Biochemist: The target is a GIY-YIG domain-containing protein.

Target sequence: MTDKQKRKAALADYRERKVEQGIFALRCRTDDGVWVGRAQDLSKVSNRLFFTLRQDAHPHPRLQAAWNTHGAGSITFEVLEVLDPEELGLGLEREMKGRHADWVERLGAIRI

Starting minibinder: SPYPTFEELFYEFKRNAEVLAEPFLRAADAAKTTEQLVRLVGEAVRAGGGDKLAERLEDFAENEPDEYLHLIAALKAMFREHLAQ

Predicted complex (target, then binder):
Amino acid sequence: MTDKQKRKAALADYRERKVEQGIFALRCRTDDGVWVGRAQDLSKVSNRLFFTLRQDAHPHPRLQAAWNTHGAGSITFEVLEVLDPEELGLGLEREMKGRHADWVERLGAIRI
Amino acid sequence: SPYPTFEELFYEFKRNAEVLAEPFLRAADAAKTTEQLVRLVGEAVRAGGGDKLAERLEDFAENEPDEYLHLIAALKAMFREHLAQ
Repeated sequence: MTDKQKRKAALADYRERKVEQGIFALRCRTDDGVWVGRAQDLSKVSNRLFFTLRQDAHPHPRLQAAWNTHGAGSITFEVLEVLDPEELGLGLEREMKGRHADWVERLGAIRI
Repeated sequence: SPYPTFEELFYEFKRNAEVLAEPFLRAADAAKTTEQLVRLVGEAVRAGGGDKLAERLEDFAENEPDEYLHLIAALKAMFREHLAQ
């Protein structure tokens, strides 16, 4: 395969990759802050969150402040739960919202 | 992947913050619907001379509507910080 064909194949594989959706947490190790969100693409949200934090442009001010105060190494991303669209069918979006709220309450987290 | 497009658009707006910050924030704050948001922000960017940037942002809104809303939120945060300096 040519280099161009390899890049085209890699792009096609990326588009076909399994997208995981679910509930995630960001945790600050130094002050025990916890933020819980939901995402239809857990990998994409992770990349965006850390990009915006690095840019001092994250919309959630307490999370941005924790990043600025304690440094990048203090903030971790964790998947709390992956939801299976095949199991949940038409109820997936409702279940995502309910699970998000449940995790926020369980962890005493800030909703994001 | 929409991730490189998100970052590319963010950097273009950041690079032009002196021209775009105030009109962008006025447009984004005035919008009451996503349709108004796309229109008003596009108008503000074009008024600042950014026709190509406005077109790219509008294409992003059409193809990645959820990521567009996240981009707008990040740009608002960045421009508010810019103006506070």

Structural biologist: Every outcome here is judged from the interface of a predicted structure, so both structures and outcomes are computed, not measured.

Biochemist: The first round changes the binder by Ser1Thr+Glu7Asp+Tyr11Gly. Ser1 grazes target Tyr14. In helix 1, Glu7 and Tyr11 lie against target Phe51, and Tyr11 hydrogen-bonds to target Gln55. What happens?

Structural biologist: It is predicted to be deleterious, and the start remains the parent. No reliable binding arrangement emerges. Glycine may uncover Phe51 and loosen the helix, though its effect isn't isolated.

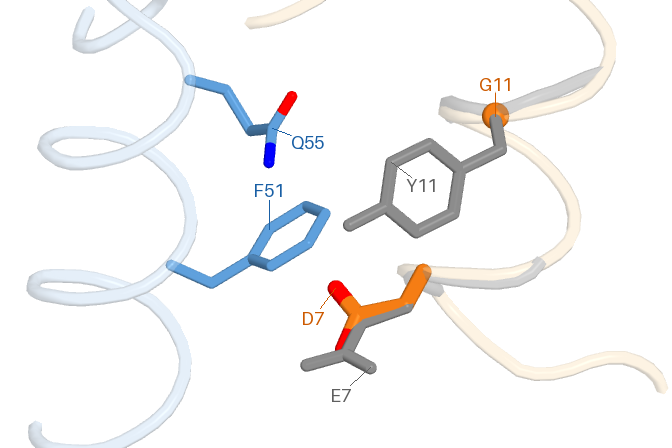
Tyr11Gly and Glu7Asp near target Phe51 and Gln55, with old side chains gray, new ones orange and target residues blue. Throughout, dashed lines are the polar contacts of just the one model drawn; the text counts only contacts that most of the models share.

Biochemist: What about Ala74Gln? This helix 4 alanine lightly touches target Thr52, Ala57 and Pro59.

Structural biologist: That is expected to hurt badly, and the binder can't be placed with confidence. Glutamine is probably too long for a spot so close to the target.

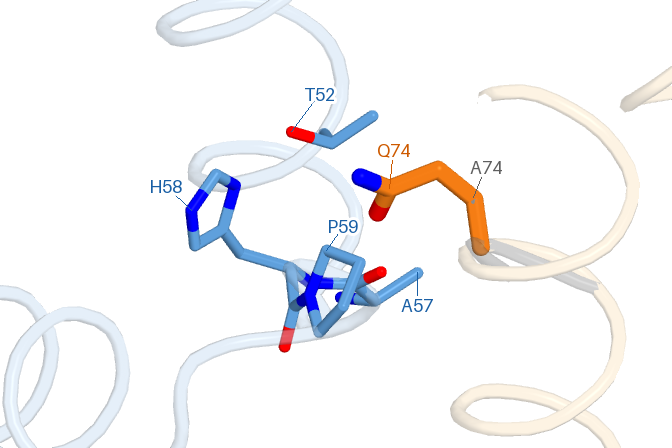
Ala74Gln beside target Thr52, Ala57, His58 and Pro59.

Biochemist: And Phe10Arg, where the helix 1 ring rests on target Phe51, Gln55 and Ala57?

Structural biologist: The variant is predicted to bind far more weakly, with no convincing complex. A charged group likely suits this largely nonpolar patch poorly.

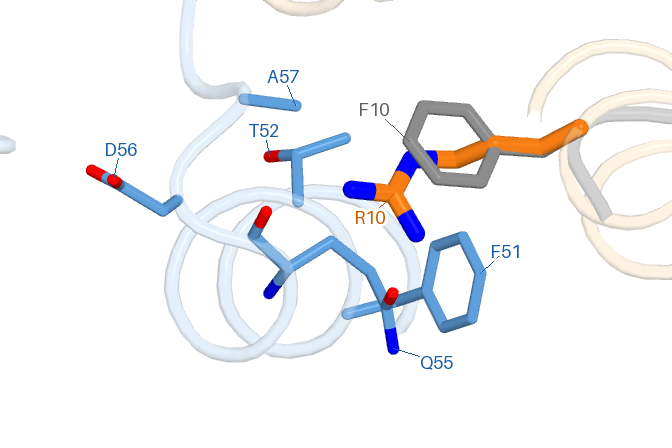
Phe10Arg with target Phe51, Gln55 and Ala57.

Biochemist: Ala77Val enlarges a helix 4 residue that sits against target Ala57. How does it fare?

Structural biologist: It is computed to be highly favorable and becomes the parent. Valine keeps that contact, probably filling the space better. Elsewhere, binder Pro2 gains packing against target Ala10 and Leu11, and binder Glu81 no longer sits near the like-charged target Asp56.

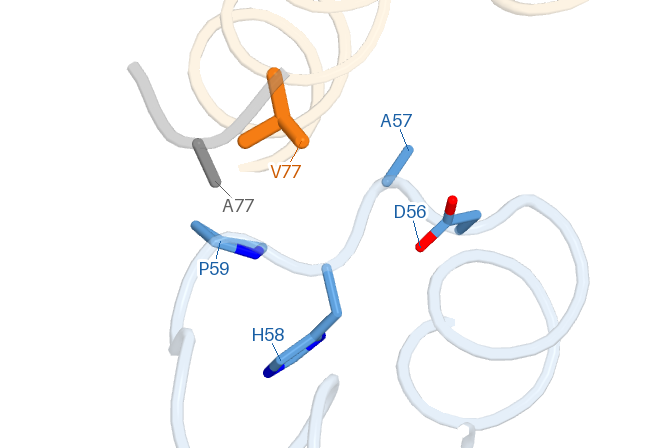
Ala77Val beside the target loop from Asp56 to Pro59.

Biochemist: Next is Pro2Asp+Tyr11Leu+Asn63Asp. Pro2 touches target Ala10, Leu11 and Tyr14, Tyr11 meets target Phe51 and Gln55, and Asn63 in helix 3 hydrogen-bonds through its backbone to target Arg15.

Structural biologist: The set is predicted to be neutral, so the parent stays. Asp2 trades packing for a salt bridge to target Lys44, and Asp63 adds one to target Lys8. Binder Leu11 keeps Phe51 but loses Gln55. Gains and losses may cancel.

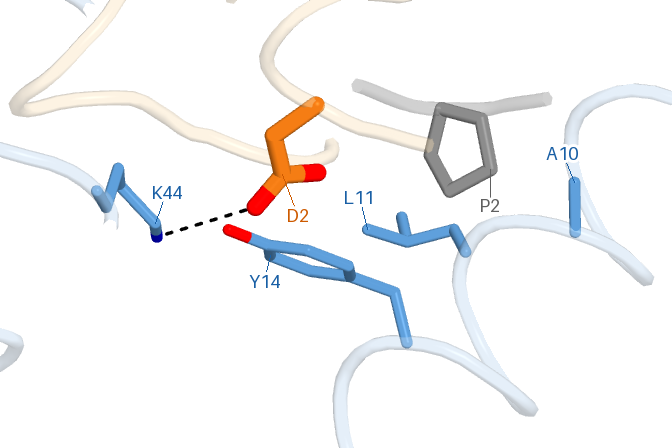
Pro2Asp with target Ala10, Leu11, Tyr14 and Lys44.

Biochemist: What of Lys14His+Asp66Ser? Lys14 in helix 1 hydrogen-bonds to target Gln55, and Asp66 in helix 4 just reaches target Gln40.

Structural biologist: The pair is predicted to be strongly deleterious, leaving the binder's position uncertain. Histidine may be too short to replace lysine's bond, but either change could be responsible.

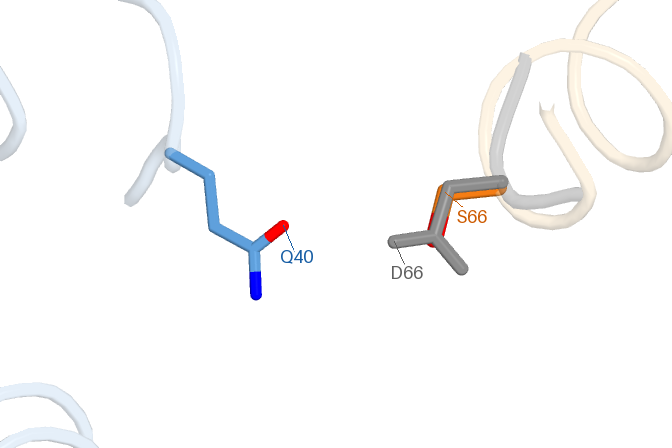
Asp66Ser beside target Gln40.

Biochemist: Then Phe6Ser+Lys14Arg+Glu67Tyr. Phe6 lies on target Arg48, Phe51 and Thr52, and Lys14 bonds to target Gln55. Glu67 contacts target Lys44 and pairs with Arg48.

Structural biologist: Much weaker binding is predicted, and no dependable arrangement appears. Removing both an aromatic contact and a salt bridge is a plausible cause, though the effects can't be separated.

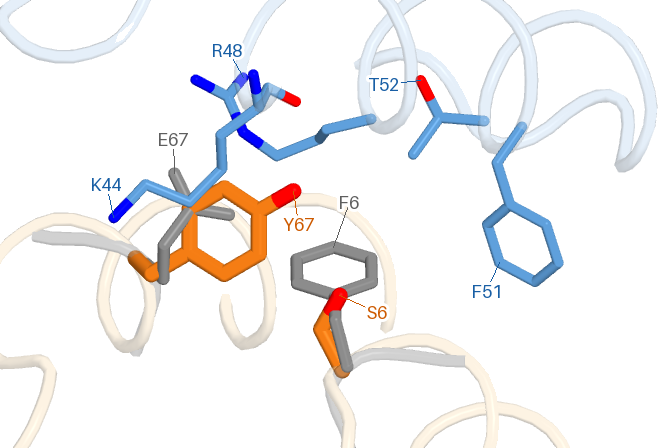
Glu67Tyr and Phe6Ser with target Lys44, Arg48, Phe51 and Thr52.

Biochemist: How about Tyr11Leu+Asp66Glu+Glu81Lys? Tyr11 meets target Phe51 and Gln55, Asp66 grazes target Gln40, and Glu81 in helix 4 has no steady partner.

Structural biologist: This is predicted to be beneficial, and all three carry forward. Binder Leu11 still covers Phe51, Glu66 rests against Gln40, and Lys81 forms a salt bridge with target Asp56 and hydrogen-bonds to its backbone. Binder His70 loses its hydrogen bond to target Arg48. Opposite charges meeting at Asp56 could explain the gain, but Lys81 isn't isolated.

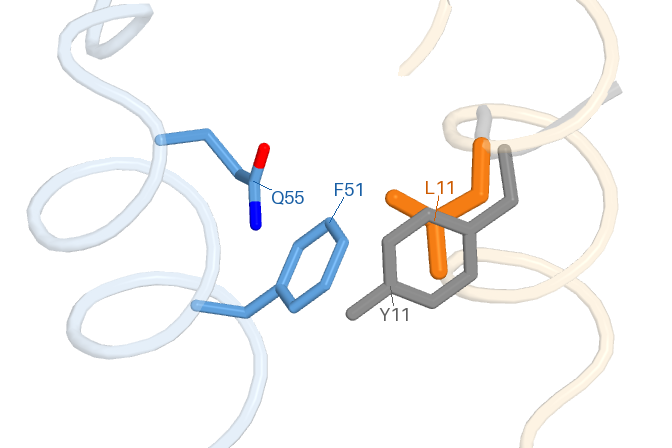
Tyr11Leu beside target Phe51 and Gln55.

Biochemist: Phe10Leu keeps a nonpolar side chain where the ring meets target Phe51, Gln55 and Ala57. What follows?

Structural biologist: It is computed to be very unfavorable. Leucine touches Phe51 and Gln55 but misses Ala57, suggesting that the patch needs the ring's size and shape as well as its hydrophobicity.

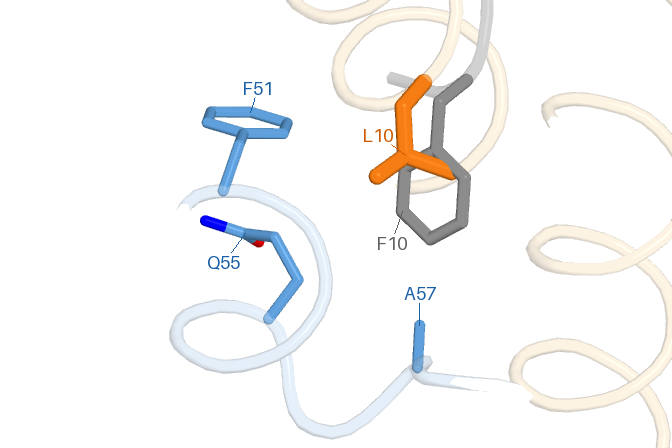
Phe10Leu with target Phe51, Gln55 and Ala57.

Biochemist: And Glu66Asp, which shortens the side chain lying against target Gln40 again?

Structural biologist: Predicted binding is about the same, so Glu66 stays. Aspartate only brushes Gln40, while binder His70 regains its bond to target Arg48 and binder Asn63 loses its bond to target Arg15. The extra reach seems to matter little in this parent.

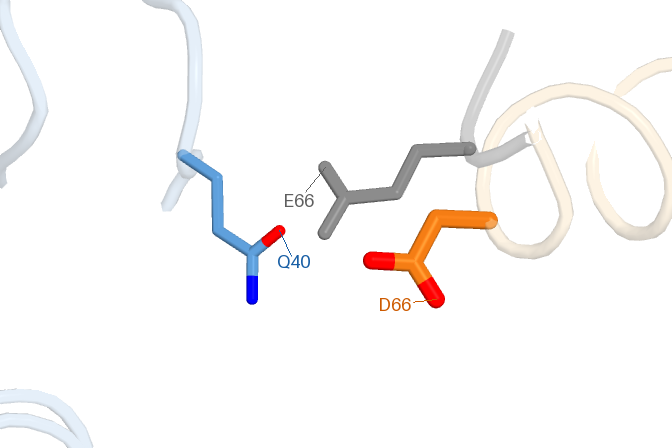
Glu66Asp beside target Gln40.

Biochemist: Next, Glu7His+Phe10Thr. Both old residues lean on target Phe51, and Phe10 also meets target Gln55 and Ala57.

Structural biologist: Together they are expected to hurt severely. The binder sits differently, and neither new residue holds a steady contact. The other Phe10 variants suggest that losing the ring could suffice, although His7 may contribute.

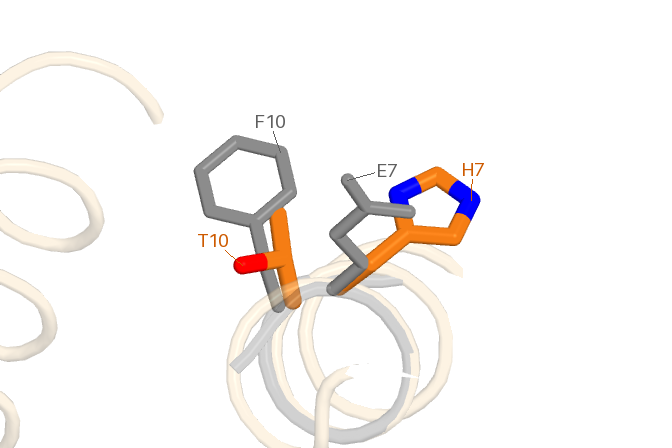
Phe10Thr and Glu7His on the binder.

Biochemist: What about Phe10Arg+Glu64Asp+Lys81Gln? Phe10 covers that same patch, the loop residue Glu64 touches target Tyr14 and pairs with target Lys44, and Lys81 pairs with target Asp56.

Structural biologist: This round is computed to be highly unfavorable, with no trustworthy placement. Phe10Arg was already damaging alone, making it the likely cause. Shortening Glu64 and removing Lys81's charge may add to it.

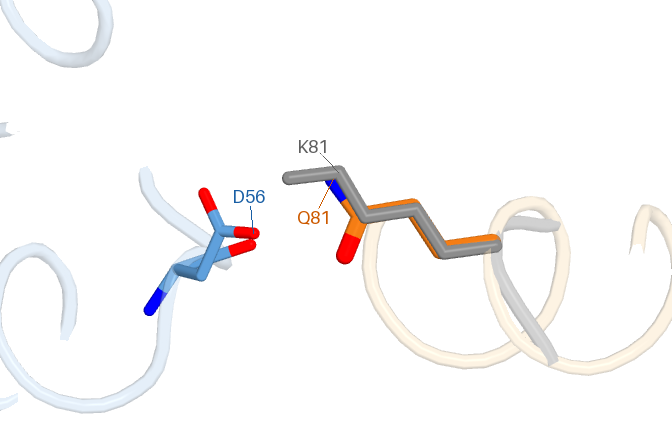
Lys81Gln beside target Asp56.

Biochemist: Then Asn63Asp+His70Asn+Ala74Ser. Asn63 hydrogen-bonds to target Arg15, His70 in helix 4 rests on target Arg48, and Ala74 skims target Thr52, Ala57 and Pro59.

Structural biologist: The combination is predicted to be neutral and isn't kept. Asp63 forms salt bridges with target Arg7 and Lys8, Asn70 stays on Arg48, and Ser74 hydrogen-bonds to Ala57's backbone, apparently fitting where glutamine did not. Binder Glu62 also pairs with target Lys4 and Lys8, while binder Glu66 loses its packing on target Gln40. The new salt bridges may barely repay the cost of displacing water.

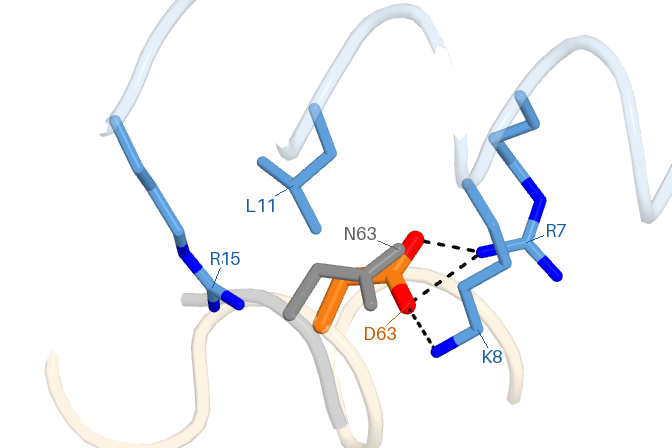
Asn63Asp with target Arg7, Lys8, Leu11 and Arg15.

Biochemist: How does Lys14Leu+Val77Phe do? Lys14 bonds to target Gln55, and Val77 sits against target Ala57.

Structural biologist: It is predicted to bind much more weakly. Leu14 can't make the side-chain hydrogen bond and scarcely reaches Gln55, while Phe77 spreads over target Ala57, His58 and Pro59. The lost bond, the added bulk or both may outweigh that wider contact.

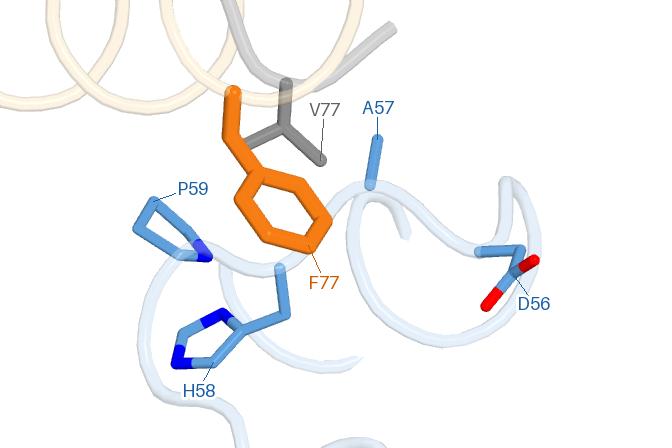
Val77Phe beside target Asp56, Ala57, His58 and Pro59.

Biochemist: And Asn63Tyr+His70Asp, where Asn63 bonds to target Arg15 and His70 lies against target Arg48?

Structural biologist: The pair is expected to help, and it becomes the parent. Tyr63 packs against target Leu11, and Asp70 forms a salt bridge with Arg48. Binder Glu66 now pairs with Arg48 too, and binder Glu64 with target Arg17, though binder Glu67 leaves target Lys44. Both nonpolar packing and the acids gathered around Arg48 may contribute.

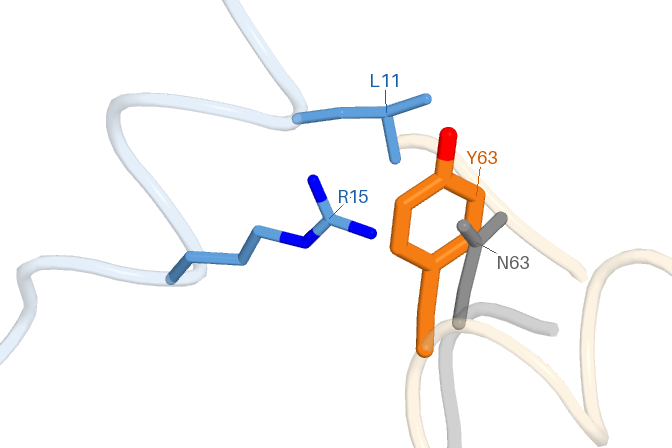
Asn63Tyr with target Leu11 and Arg15.

Biochemist: What about Tyr3Trp+Phe6Trp+Glu7Leu? Tyr3, in a loop, touches and hydrogen-bonds to target Tyr14. Phe6 lies on target Arg48, Phe51 and Thr52, and Glu7 on Phe51.

Structural biologist: These are predicted to be strongly deleterious, and no clear binding arrangement results. The tryptophans may be too bulky, but there are no dependable contacts to show which change matters.

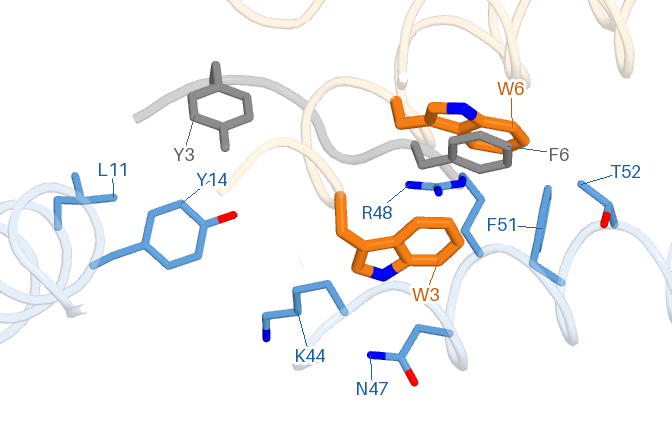
Phe6Trp and Tyr3Trp with target residues including Tyr14, Arg48, Phe51 and Thr52.

Biochemist: Which design is best overall?

Structural biologist: The one carrying Tyr11Leu+Asn63Tyr+Asp66Glu+His70Asp+Ala77Val+Glu81Lys. It is predicted to bind far more tightly than the start, with a confidently modelled interface.

Final sequence: SPYPTFEELFLEFKRNAEVLAEPFLRAADAAKTTEQLVRLVGEAVRAGGGDKLAERLEDFAEYEPEEYLDLIAALKVMFRKHLAQ

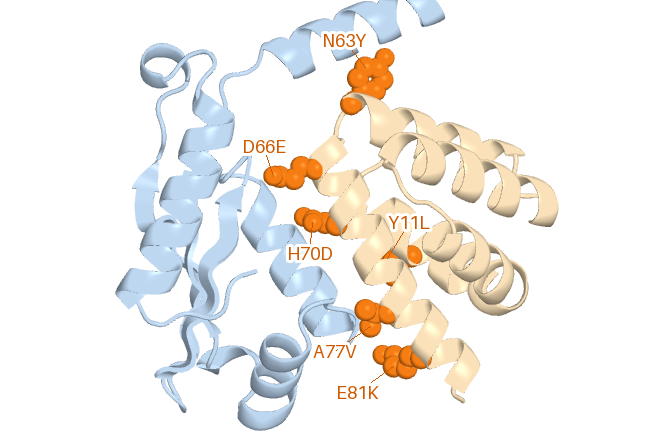
The final complex, with the target pale blue, the binder pale orange and side chains that differ from the start as orange spheres.

Biochemist: So what does this target want from a binder?

Structural biologist: The predictions favor a nonpolar center around target Phe51, Ala57 and Pro59. On the binder, the clearest preferences are phenylalanine at 10 and valine at 77. Position 74 seems to need a small residue, and 11 accepts leucine or tyrosine. Phe6 and the hydrogen-bonding Lys14 look worth keeping, though they change only in combinations.

Around that center, the predictions favor complementary charge: acids at binder 66, 67 and 70 for target Arg48, glutamate at 64 for target Arg17 and Lys44, and lysine at 81 for target Asp56. Tyrosines at binder 3 and 63 cover target Tyr14 and Leu11. None of these is shown to help alone, and extra salt bridges don't always bring a gain.

The predictions disfavor smaller or charged residues at binder 10, a long side chain at 74 and, less certainly, glycine at 11 or extra bulk at 3, 6 and 77.